# Mutations of a minibinder against phosphoglycerate mutase

The target is the 2,3-diphosphoglycerate-dependent phosphoglycerate mutase from Desulfobacterales.

Target sequence: MIRLGLIRHARTPWNLEKKIQGSTDIPLSPEGKREAARWGALLASEPFDVILSSPLTRAKETSRLISDQMGIPLFFDTDLREQDFGDWEGRRITDIRQKDPKAIEFQESRGWEFCPPGGESRTRVLERISKVFEKAAKTFENQYILVVTHQSIIKILIYDALKRTFDPDETPLLKDYFLHDLIWDGKIQIQRINRLRLK

Starting binder sequence: ELKDFENFVIWSQKEMKDAFKLYKELKELGFESKLATKISDLIVANFSDESAKELYEYLKKNKDITYDEFKKYALKLMKPKR

Structure prediction before any mutation:
């Protein structure tokens, strides 16, 4: 068993431009770096034992800045990387919708099989991130892990635990830039979503 | 040359477990958390288990050491004598 606190990386220029990032390795903006440092100060009061991070630059920079404040060990796992969005990377969702509205609607209707052309499905992402926590449970038994990752990873984990199907008409469950509390004991169990605002 | 957290390499599960264990041991010796993290990462990234034991015994005797001072000592352990 391990306890998990999930956060996404701080802001990049592409977050501000509303561009899809996926596997594209965009670094933090100057404001994003200041955010990550503030998050480190905020999270220093939490009893995390170790940080496990995506190695994508935006997550690496976020977790480094947090680790600088907390002083706890930082490790990386490539399977915490963002969903690969394939041909959509670098584009705004609104621009894709304008040029080919059926492409977005089709993928959104597929739920767990949502898979941008040339990218990854949500099911494939869930498969690889489950291996992260299997390994982490053996490596850090009974520890509290701060997980620094990406929006899709957090959403996929929580929606799997809640048995949701990614219905496009549902009201969003997750608030941006919050700490989410989970437990892994062979599967994800929700303790509290949206517990702590990282602003 | 010595690998450290700034030159990060993907760690094996054994290396992560060893680094975390060493971190906790250094904390029990009284090392500040940031220093314990840097030292444990340096040792596990660069040294065999036998050399890691020698470096640990050195740290027990030198609890006021800075990271730069420890890094210099660790470099001496890696270089051939001649």
């Amino acid at each position: 068993m391990i306890r998990l606190g999930l956060i996404r990386h701080a802001r990049t220029p592409w977050n501000l431009e509303k561009k899809i990032q996926g596997s594209t390795d965009i670094p933090l903006s100057p404001e994003g770096k200041r955010e990550a440092a503030r998050w480190g100060a905020l999270l220093a009061s939490e009893p995390f034992d170790v940080i496990l991070s995506s190695p994508l630059t935006r997550a690496k920079e976020t977790s480094r800045l947090i680790s600088d404040q907390m002083g706890i060990p930082l490790f990386f796992d490539t399977d915490l990387r963002e969903q690969d969005f394939g041909d959509w990377e670098g584009r705004r969702i609104t621009d894709i919708r304008q040029k080919d509205p059926k492409a977005i609607e089709f993928q959104e209707s597929r739920g767990w099989e949502f898979c941008p052309p040339g990218g990854e499905s949500r099911t494939r992402v869930l498969e690889r991130i489950s291996k992260v926590f299997e390994k982490a449970a053996k490596t850090f038994e009974n520890q509290y892990i701060l997980v620094v990752t990406h929006q899709s990873i957090i959403k996929i984990l929580i929606y799997d635990a809640l048995k949701r199907t990614f219905d496009p008409d549902e009201t969003p469950l997750l608030k941006d830039y919050f700490l989410h509390d989970l437990i892994w004991d062979g599967k994800i169990q929700i303790q509290r979503i949206n517990r702590l605002r990282l602003k | 040359e010595l690998k450290d957290f700034e030159n990060f390499v993907i760690w094996s599960q054994k290396e992560m477990k060893d680094a975390f264990k060493l971190y906790k041991e250094l904390k029990e010796l009284g090392f500040e958390s940031k220093l314990a993290t840097k030292i444990s990462d340096l040792i596990v990234a660069n040294f065999s288990d036998e050399s890691a034991k020698e470096l640990y015994e050195y740290l027990k005797k030198n609890k006021d050491i800075t990271y730069d001072e420890f890094k210099k000592y660790a470099l001496k352990l890696m270089k051939p004598k001649r």

All structures are model-generated, and the effects on binding are predicted from them rather than measured.

## 1. Position 13

The first mutant has phenylalanine in place of Gln13, a residue in the binder's first helix that hydrogen-bonds to target Thr139 and the backbone of target Lys135. For this binder, the predicted association is disfavored relative to the starting design, which remains the running best. Phe13 rests against the same residues, but its ring cannot form hydrogen bonds, which probably explains the loss.

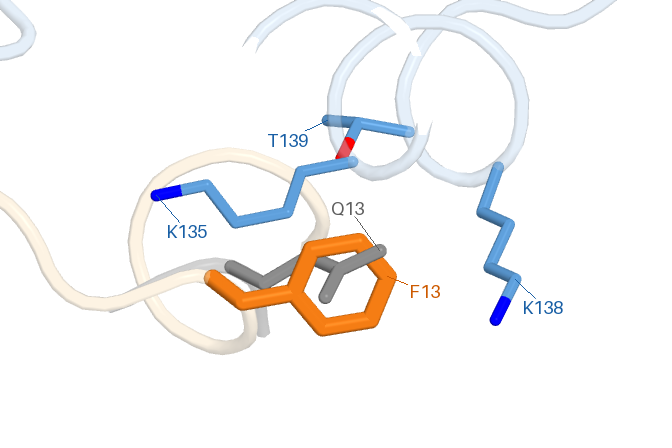
Phenylalanine (new side chain, orange) in place of binder Gln13 (old side chain, gray), with target Lys135, Lys138 and Thr139 (blue). The close-ups each come from a single predicted structure, whose polar contacts are dashed; a bond that most other predictions lack is treated as absent in the text.

## 2. Positions 8 and 41

The mutations are glycine in place of Phe8, a binder loop residue lying against target Phe76, and threonine in place of Asp41, which has no lasting target contact. Given both, the binder is predicted to bind the target better, and this mutant becomes the running best.

Gly8 only grazes target Lys60, Arg64 and Phe76. Binder Ile10 now meets target Phe76, while binder Phe20 leaves target Pro73. A small, flexible residue may let the loop settle closer, although this mutant does not separate the two mutations.

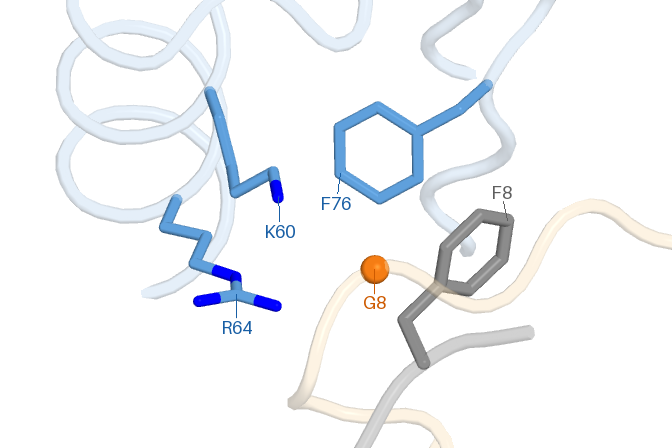
Glycine in place of binder Phe8, with target Lys60, Arg64 and Phe76.

## 3. Positions 13 and 58

The binder receives glutamate in place of Gln13, which contacts target Lys135 and hydrogen-bonds to target Thr139, and phenylalanine in place of Tyr58, off the interface. The mutant is expected to bind less avidly than the running best. Glu13 loses the hydrogen bond and merely brushes target Lys135, Lys138 and Thr139. The amide's hydrogen-bond donor may matter more than a negative charge near the lysines, though Phe58 could also contribute.

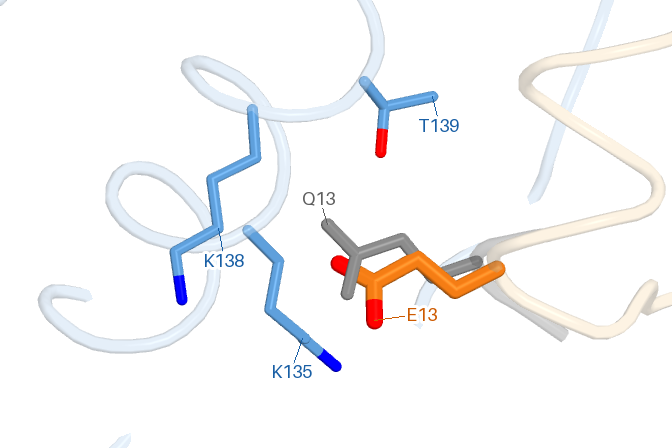
Glutamate in place of binder Gln13, with target Lys135, Lys138 and Thr139.

## 4. Positions 5 and 25

This mutant has lysine in place of Phe5, now in faint contact with target Arg64, and glutamine in place of Glu25, which has no steady target partner. For the binder carrying both, the predicted association is favored over the running best, and both are carried forward. Neither new residue engages the target consistently, so the contacts do not explain the gain.

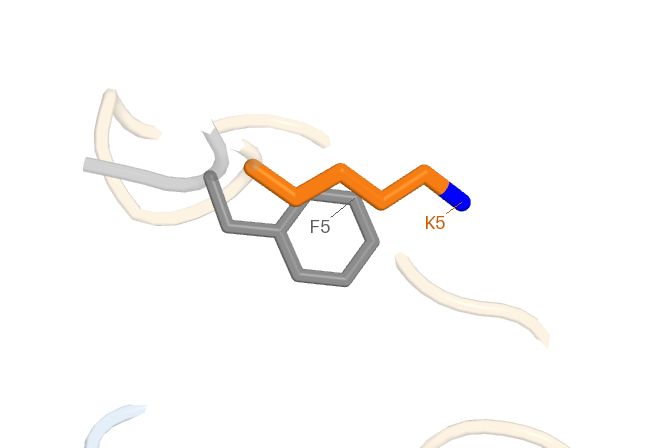
Lysine in place of binder Phe5, with no target residue close enough to draw.

## 5. Positions 23 and 33

The binder takes glutamine in place of Tyr23, which leans on target Pro73, and asparagine in place of Ser33, which skims target Met70 and Gly71. With these mutations, it is predicted to bind the target worse than the running best. Gln23 still meets target Pro73, and Asn33 sits against target Gly71. Aromatic rings pair well with proline, so losing the tyrosine is a plausible cause, though it is not tested alone.

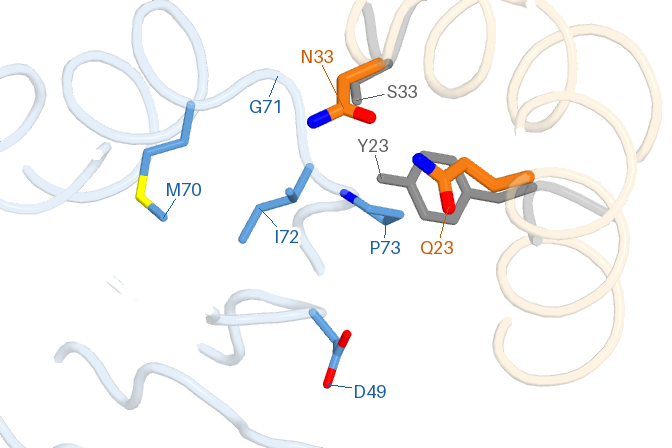
Glutamine and asparagine in place of binder Tyr23 and Ser33, with target Met70, Gly71 and Pro73 among the residues drawn.

## 6. Positions 8 and 20

Tyrosine is put in place of both Gly8 and Phe20 of the binder. Gly8 lightly contacts target Lys60 and Phe76, while Phe20 nestles among target Asp49, Val50, Phe140 and Gln143. As modelled, the mutant should bind far less avidly than the running best.

Tyr20 hydrogen-bonds to target Gln143 but trades target Asp49 and Val50 for Pro73 and Phe75, and Tyr8 only grazes target Arg64. Binder Val9 replaces Ile10 against target Phe76, binder Lys5 forms a salt bridge with target Asp68, and binder Gln13 leaves target Lys135. Added bulk at either site may shift the fit at a cost the new polar contacts cannot repay.

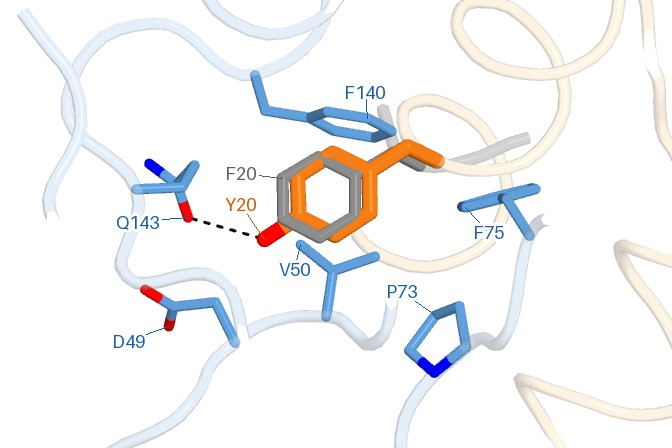
Tyrosine in place of binder Phe20, with target Asp49, Val50, Pro73, Phe75, Phe140 and Gln143.

## 7. Positions 8 and 77

Tyrosine in place of Gly8, which lies near target Lys60 and Phe76, is paired with tyrosine in place of Leu77, off the interface. For this binder, the computed association is disfavored relative to the running best. Neither tyrosine holds a target contact. Binder Lys5 again pairs with target Asp68, and binder Ile10 again loses target Phe76, suggesting that a ring at position 8 displaces the loop.

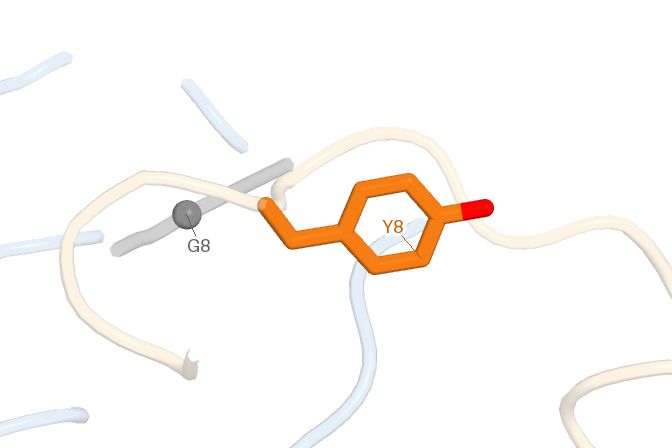
Tyrosine in place of binder Gly8, with the old binder overlaid on the new pose and no target residue near enough to draw.

## 8. Position 41

Aspartate in place of Thr41 restores the starting residue at a site in the binder's second helix with no stable target contact. Given this mutation, the binder is predicted to bind better, and it becomes the running best.

Asp41 also stays off the target, so its effect appears indirect. Binder Lys5 gains a hydrogen bond to the backbone of target Leu74, binder Asn7 reaches target Arg64, and binder Ile10 reaches target Asp77. The result suggests that Gly8, rather than Thr41, accounts for the gain in mutant 2.

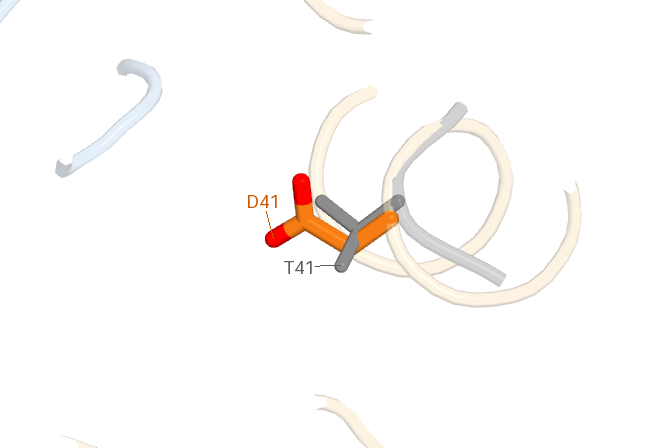
Aspartate in place of binder Thr41, with no target residue close enough to draw.

## 9. Positions 7 and 8

The binder loop receives isoleucine in place of Asn7, which rests on target Lys60 and Arg64, and phenylalanine in place of Gly8, which skims target Pro55, Lys60 and Phe76. The mutant is expected to bind far less avidly than the running best. Neither new side chain finds a steady partner, binder Ile10 loses target Asp77, and binder Met16 loses target Thr139. Hydrophobic bulk seems poorly suited to this charged patch, although each mutation's share is unknown.

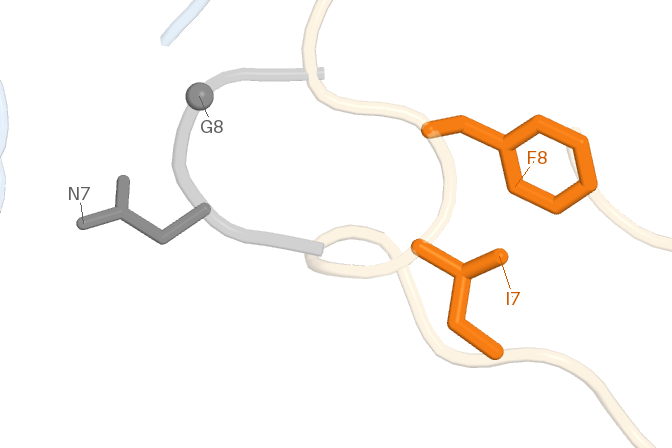
Isoleucine and phenylalanine in place of binder Asn7 and Gly8, with the old binder overlaid on the new pose and no target residue near enough to draw.

## 10. Positions 8 and 9

This mutant has tyrosine in place of Gly8, near target Pro55, Lys60 and Phe76, and glutamate in place of Val9, which brushes target Phe76. For the binder carrying them, the predicted association is disfavored relative to the running best.

Glu9 forms salt bridges with target Lys60 and Arg64, but Tyr8 has no lasting contact. Binder Asn7, Ile10 and Met16 lose target Arg64, Asp77 and Thr139, respectively. The charge pairing apparently fails to offset a disturbed loop.

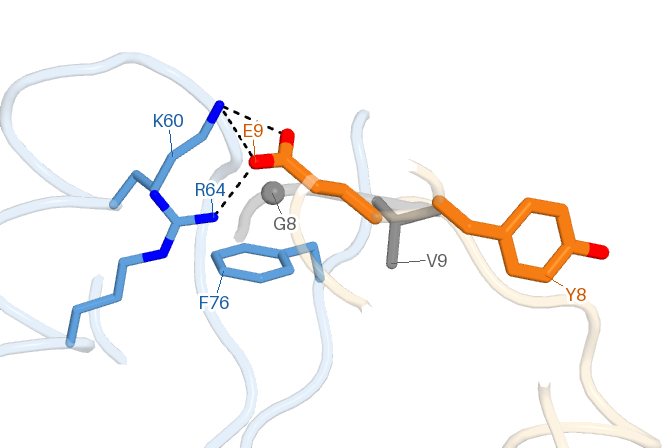
Tyrosine and glutamate in place of binder Gly8 and Val9, with target Lys60, Arg64 and Phe76.

## 11. Positions 8 and 75

Tyrosine in place of Gly8, beside the same target patch, now accompanies lysine in place of binder Leu75, off the interface. If given both, the binder is predicted to bind worse than the running best. Tyr8 only grazes target Pro55 and Lys60, and Lys75 has no steady partner. Binder Asn7, Ile10 and Gln13 lose target Arg64, Asp77 and Lys135, respectively. Mutants with a ring at position 8 fare worse whatever the accompanying mutation, which points to a preference for glycine.

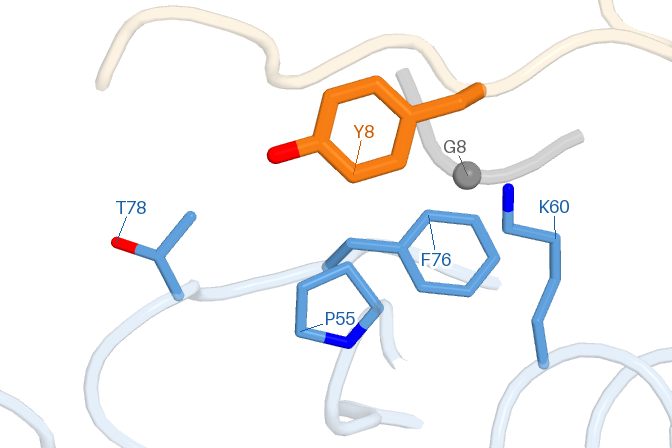
Tyrosine in place of binder Gly8, with target Pro55, Lys60, Phe76 and Thr78.

## 12. Positions 9 and 59

The binder has glutamate in place of Val9, in slight contact with target Phe76, and serine in place of Leu59, off the interface. As modelled, the mutant should bind about as the running best does, and it is not carried forward. Glu9 just brushes target Phe76, without the salt bridges of mutant 10, while binder Asn7 gains a hydrogen bond to the backbone of target Lys60. Glutamate seems tolerated here, further implicating Tyr8 in that earlier loss.

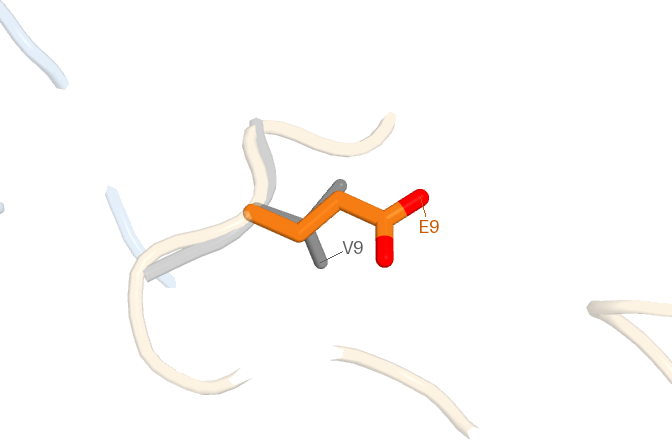
Glutamate in place of binder Val9, with no target residue close enough to draw.

## 13. Positions 16 and 24

The mutations are serine in place of Met16, which lies against target Phe75, Thr139 and Phe140, and alanine in place of Lys24, which skims target Gln143. For this binder, the predicted association is strongly disfavored relative to the running best. The complex cannot be modelled reliably, so its contacts are unknown. Serine is probably too short and polar to cover the target's aromatic rings, though Ala24 may share responsibility.

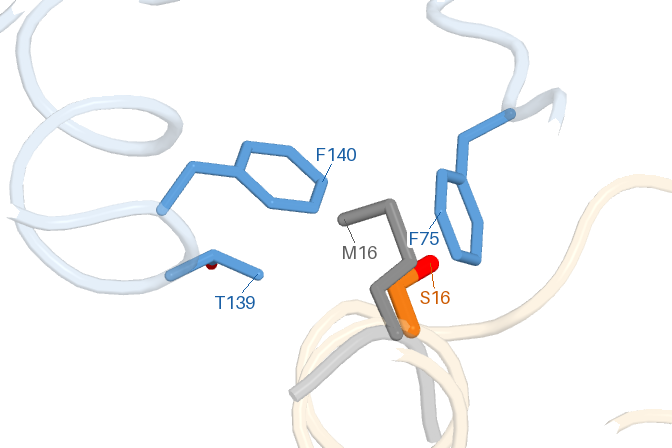
Serine in place of binder Met16, with target Phe75, Thr139 and Phe140.

## 14. Positions 13 and 37

This mutant has aspartate in place of Gln13, the partner of target Lys135 and Thr139, and serine in place of Thr37, which hydrogen-bonds to the backbone of target Gly71. With both, the binder is predicted to bind worse than the running best.

Asp13 keeps only a faint contact with target Lys135, and Ser37 moves against target Pro73. Binder Ser33 and Lys34 take up hydrogen bonds to the backbone of target Gly71, but binder Met16 loses target Thr139 and Phe140. Aspartate, shorter than glutamine and lacking its donor, may anchor the first helix poorly, although Ser37 could also matter.

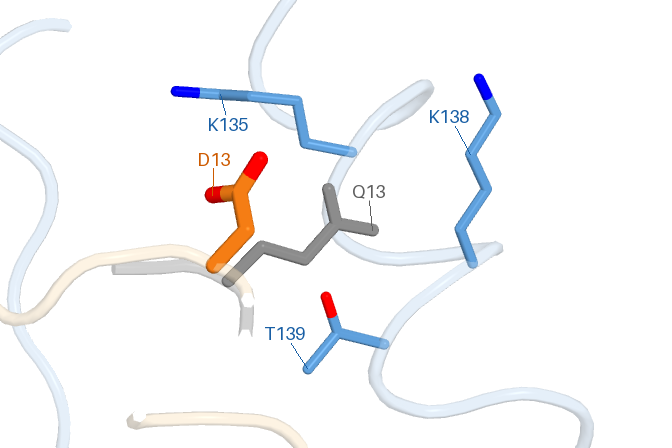
Aspartate in place of binder Gln13, with target Lys135, Lys138 and Thr139.

## 15. Positions 5 and 13

The binder takes phenylalanine in place of Lys5 and leucine in place of Gln13, residues that hydrogen-bond to the backbone of target Leu74 and to target Thr139, respectively. The mutant is expected to bind far less avidly than the running best. Leu13 still meets target Lys135 and Phe5 grazes target Arg64, but both hydrogen bonds vanish. Binder Asn7, Ile10 and Met16 also lose contacts, so removing these polar anchors together may loosen the wider interface.

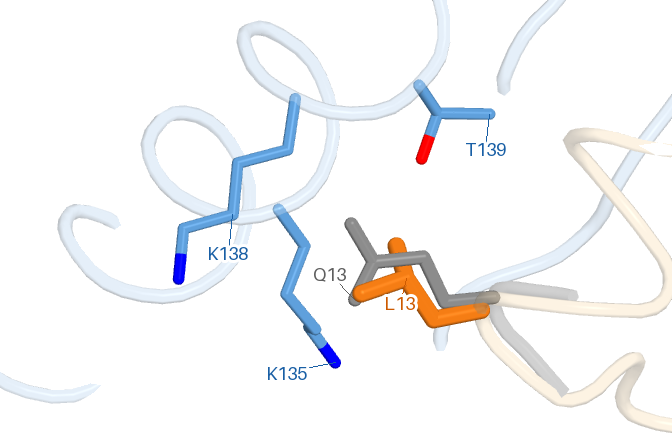
Leucine in place of binder Gln13, with target Lys135, Lys138 and Thr139.

## 16. Positions 17 and 34

The mutations are arginine in place of Lys17, which brushes target Lys138 and Thr139, and tyrosine in place of Lys34, which skims target Asp68 and Gly71. For this binder, the predicted association is on par with the running best, which is retained. Arg17 stays marginal, Tyr34 settles on target Gly71, and binder Met16 loses target Thr139. Both positions appear peripheral and tolerant of these changes.

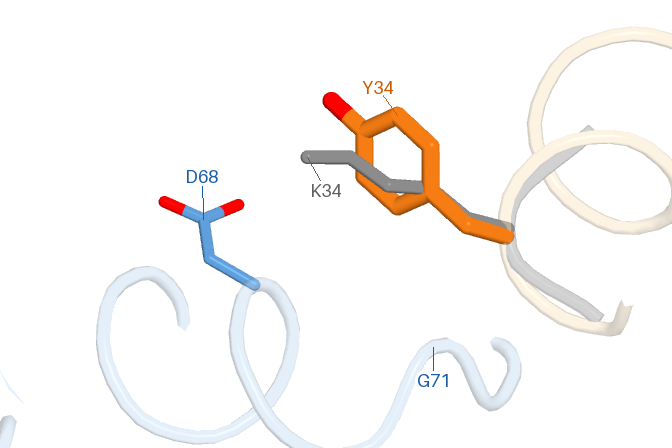
Tyrosine in place of binder Lys34, with target Asp68 and Gly71.

## The best design and what the predictions favor

Mutant 8 is the best overall, with lysine in place of Phe5, glycine in place of Phe8 and glutamine in place of Glu25. It is predicted to bind far better than the starting design, and its interface is modelled with confidence.

Final binder sequence: ELKDKENGVIWSQKEMKDAFKLYKQLKELGFESKLATKISDLIVANFSDESAKELYEYLKKNKDITYDEFKKYALKLMKPKR

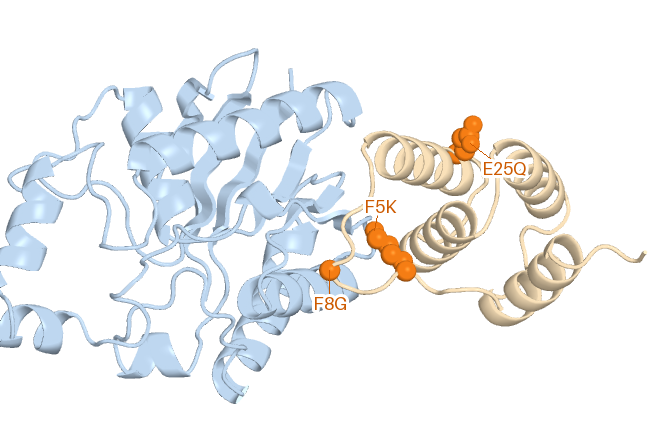
The whole final complex, with the target pale blue, the binder pale orange and the side chains that differ from the start as orange spheres.

The predictions favor a hydrophobic binder face over target Pro73, Phe75 and Phe140, supplied by binder Trp11, Met16, Ala19, Phe20 and Tyr23. Position 16 appears to need a long nonpolar side chain, position 20 phenylalanine and position 23 an aromatic ring, though each is changed only alongside another mutation. Hydrogen bonds border this face. Binder Gln13 bonds to target Thr139 and is favored over every replacement tried, while binder Lys5 and Thr37 bond to the target backbone at Leu74 and Gly71.

In the binder loop, the predictions favor glycine at position 8, with Asn7 against target Lys60 and Arg64 and Ile10 against target Pro55 and Phe76 through Thr78. Binder position 41 favors aspartate over threonine despite having no steady target contact. The models argue against rings at position 8, acidic or hydrophobic residues at 13 and a small polar residue at 16, and against gaining a salt bridge at the expense of existing packing.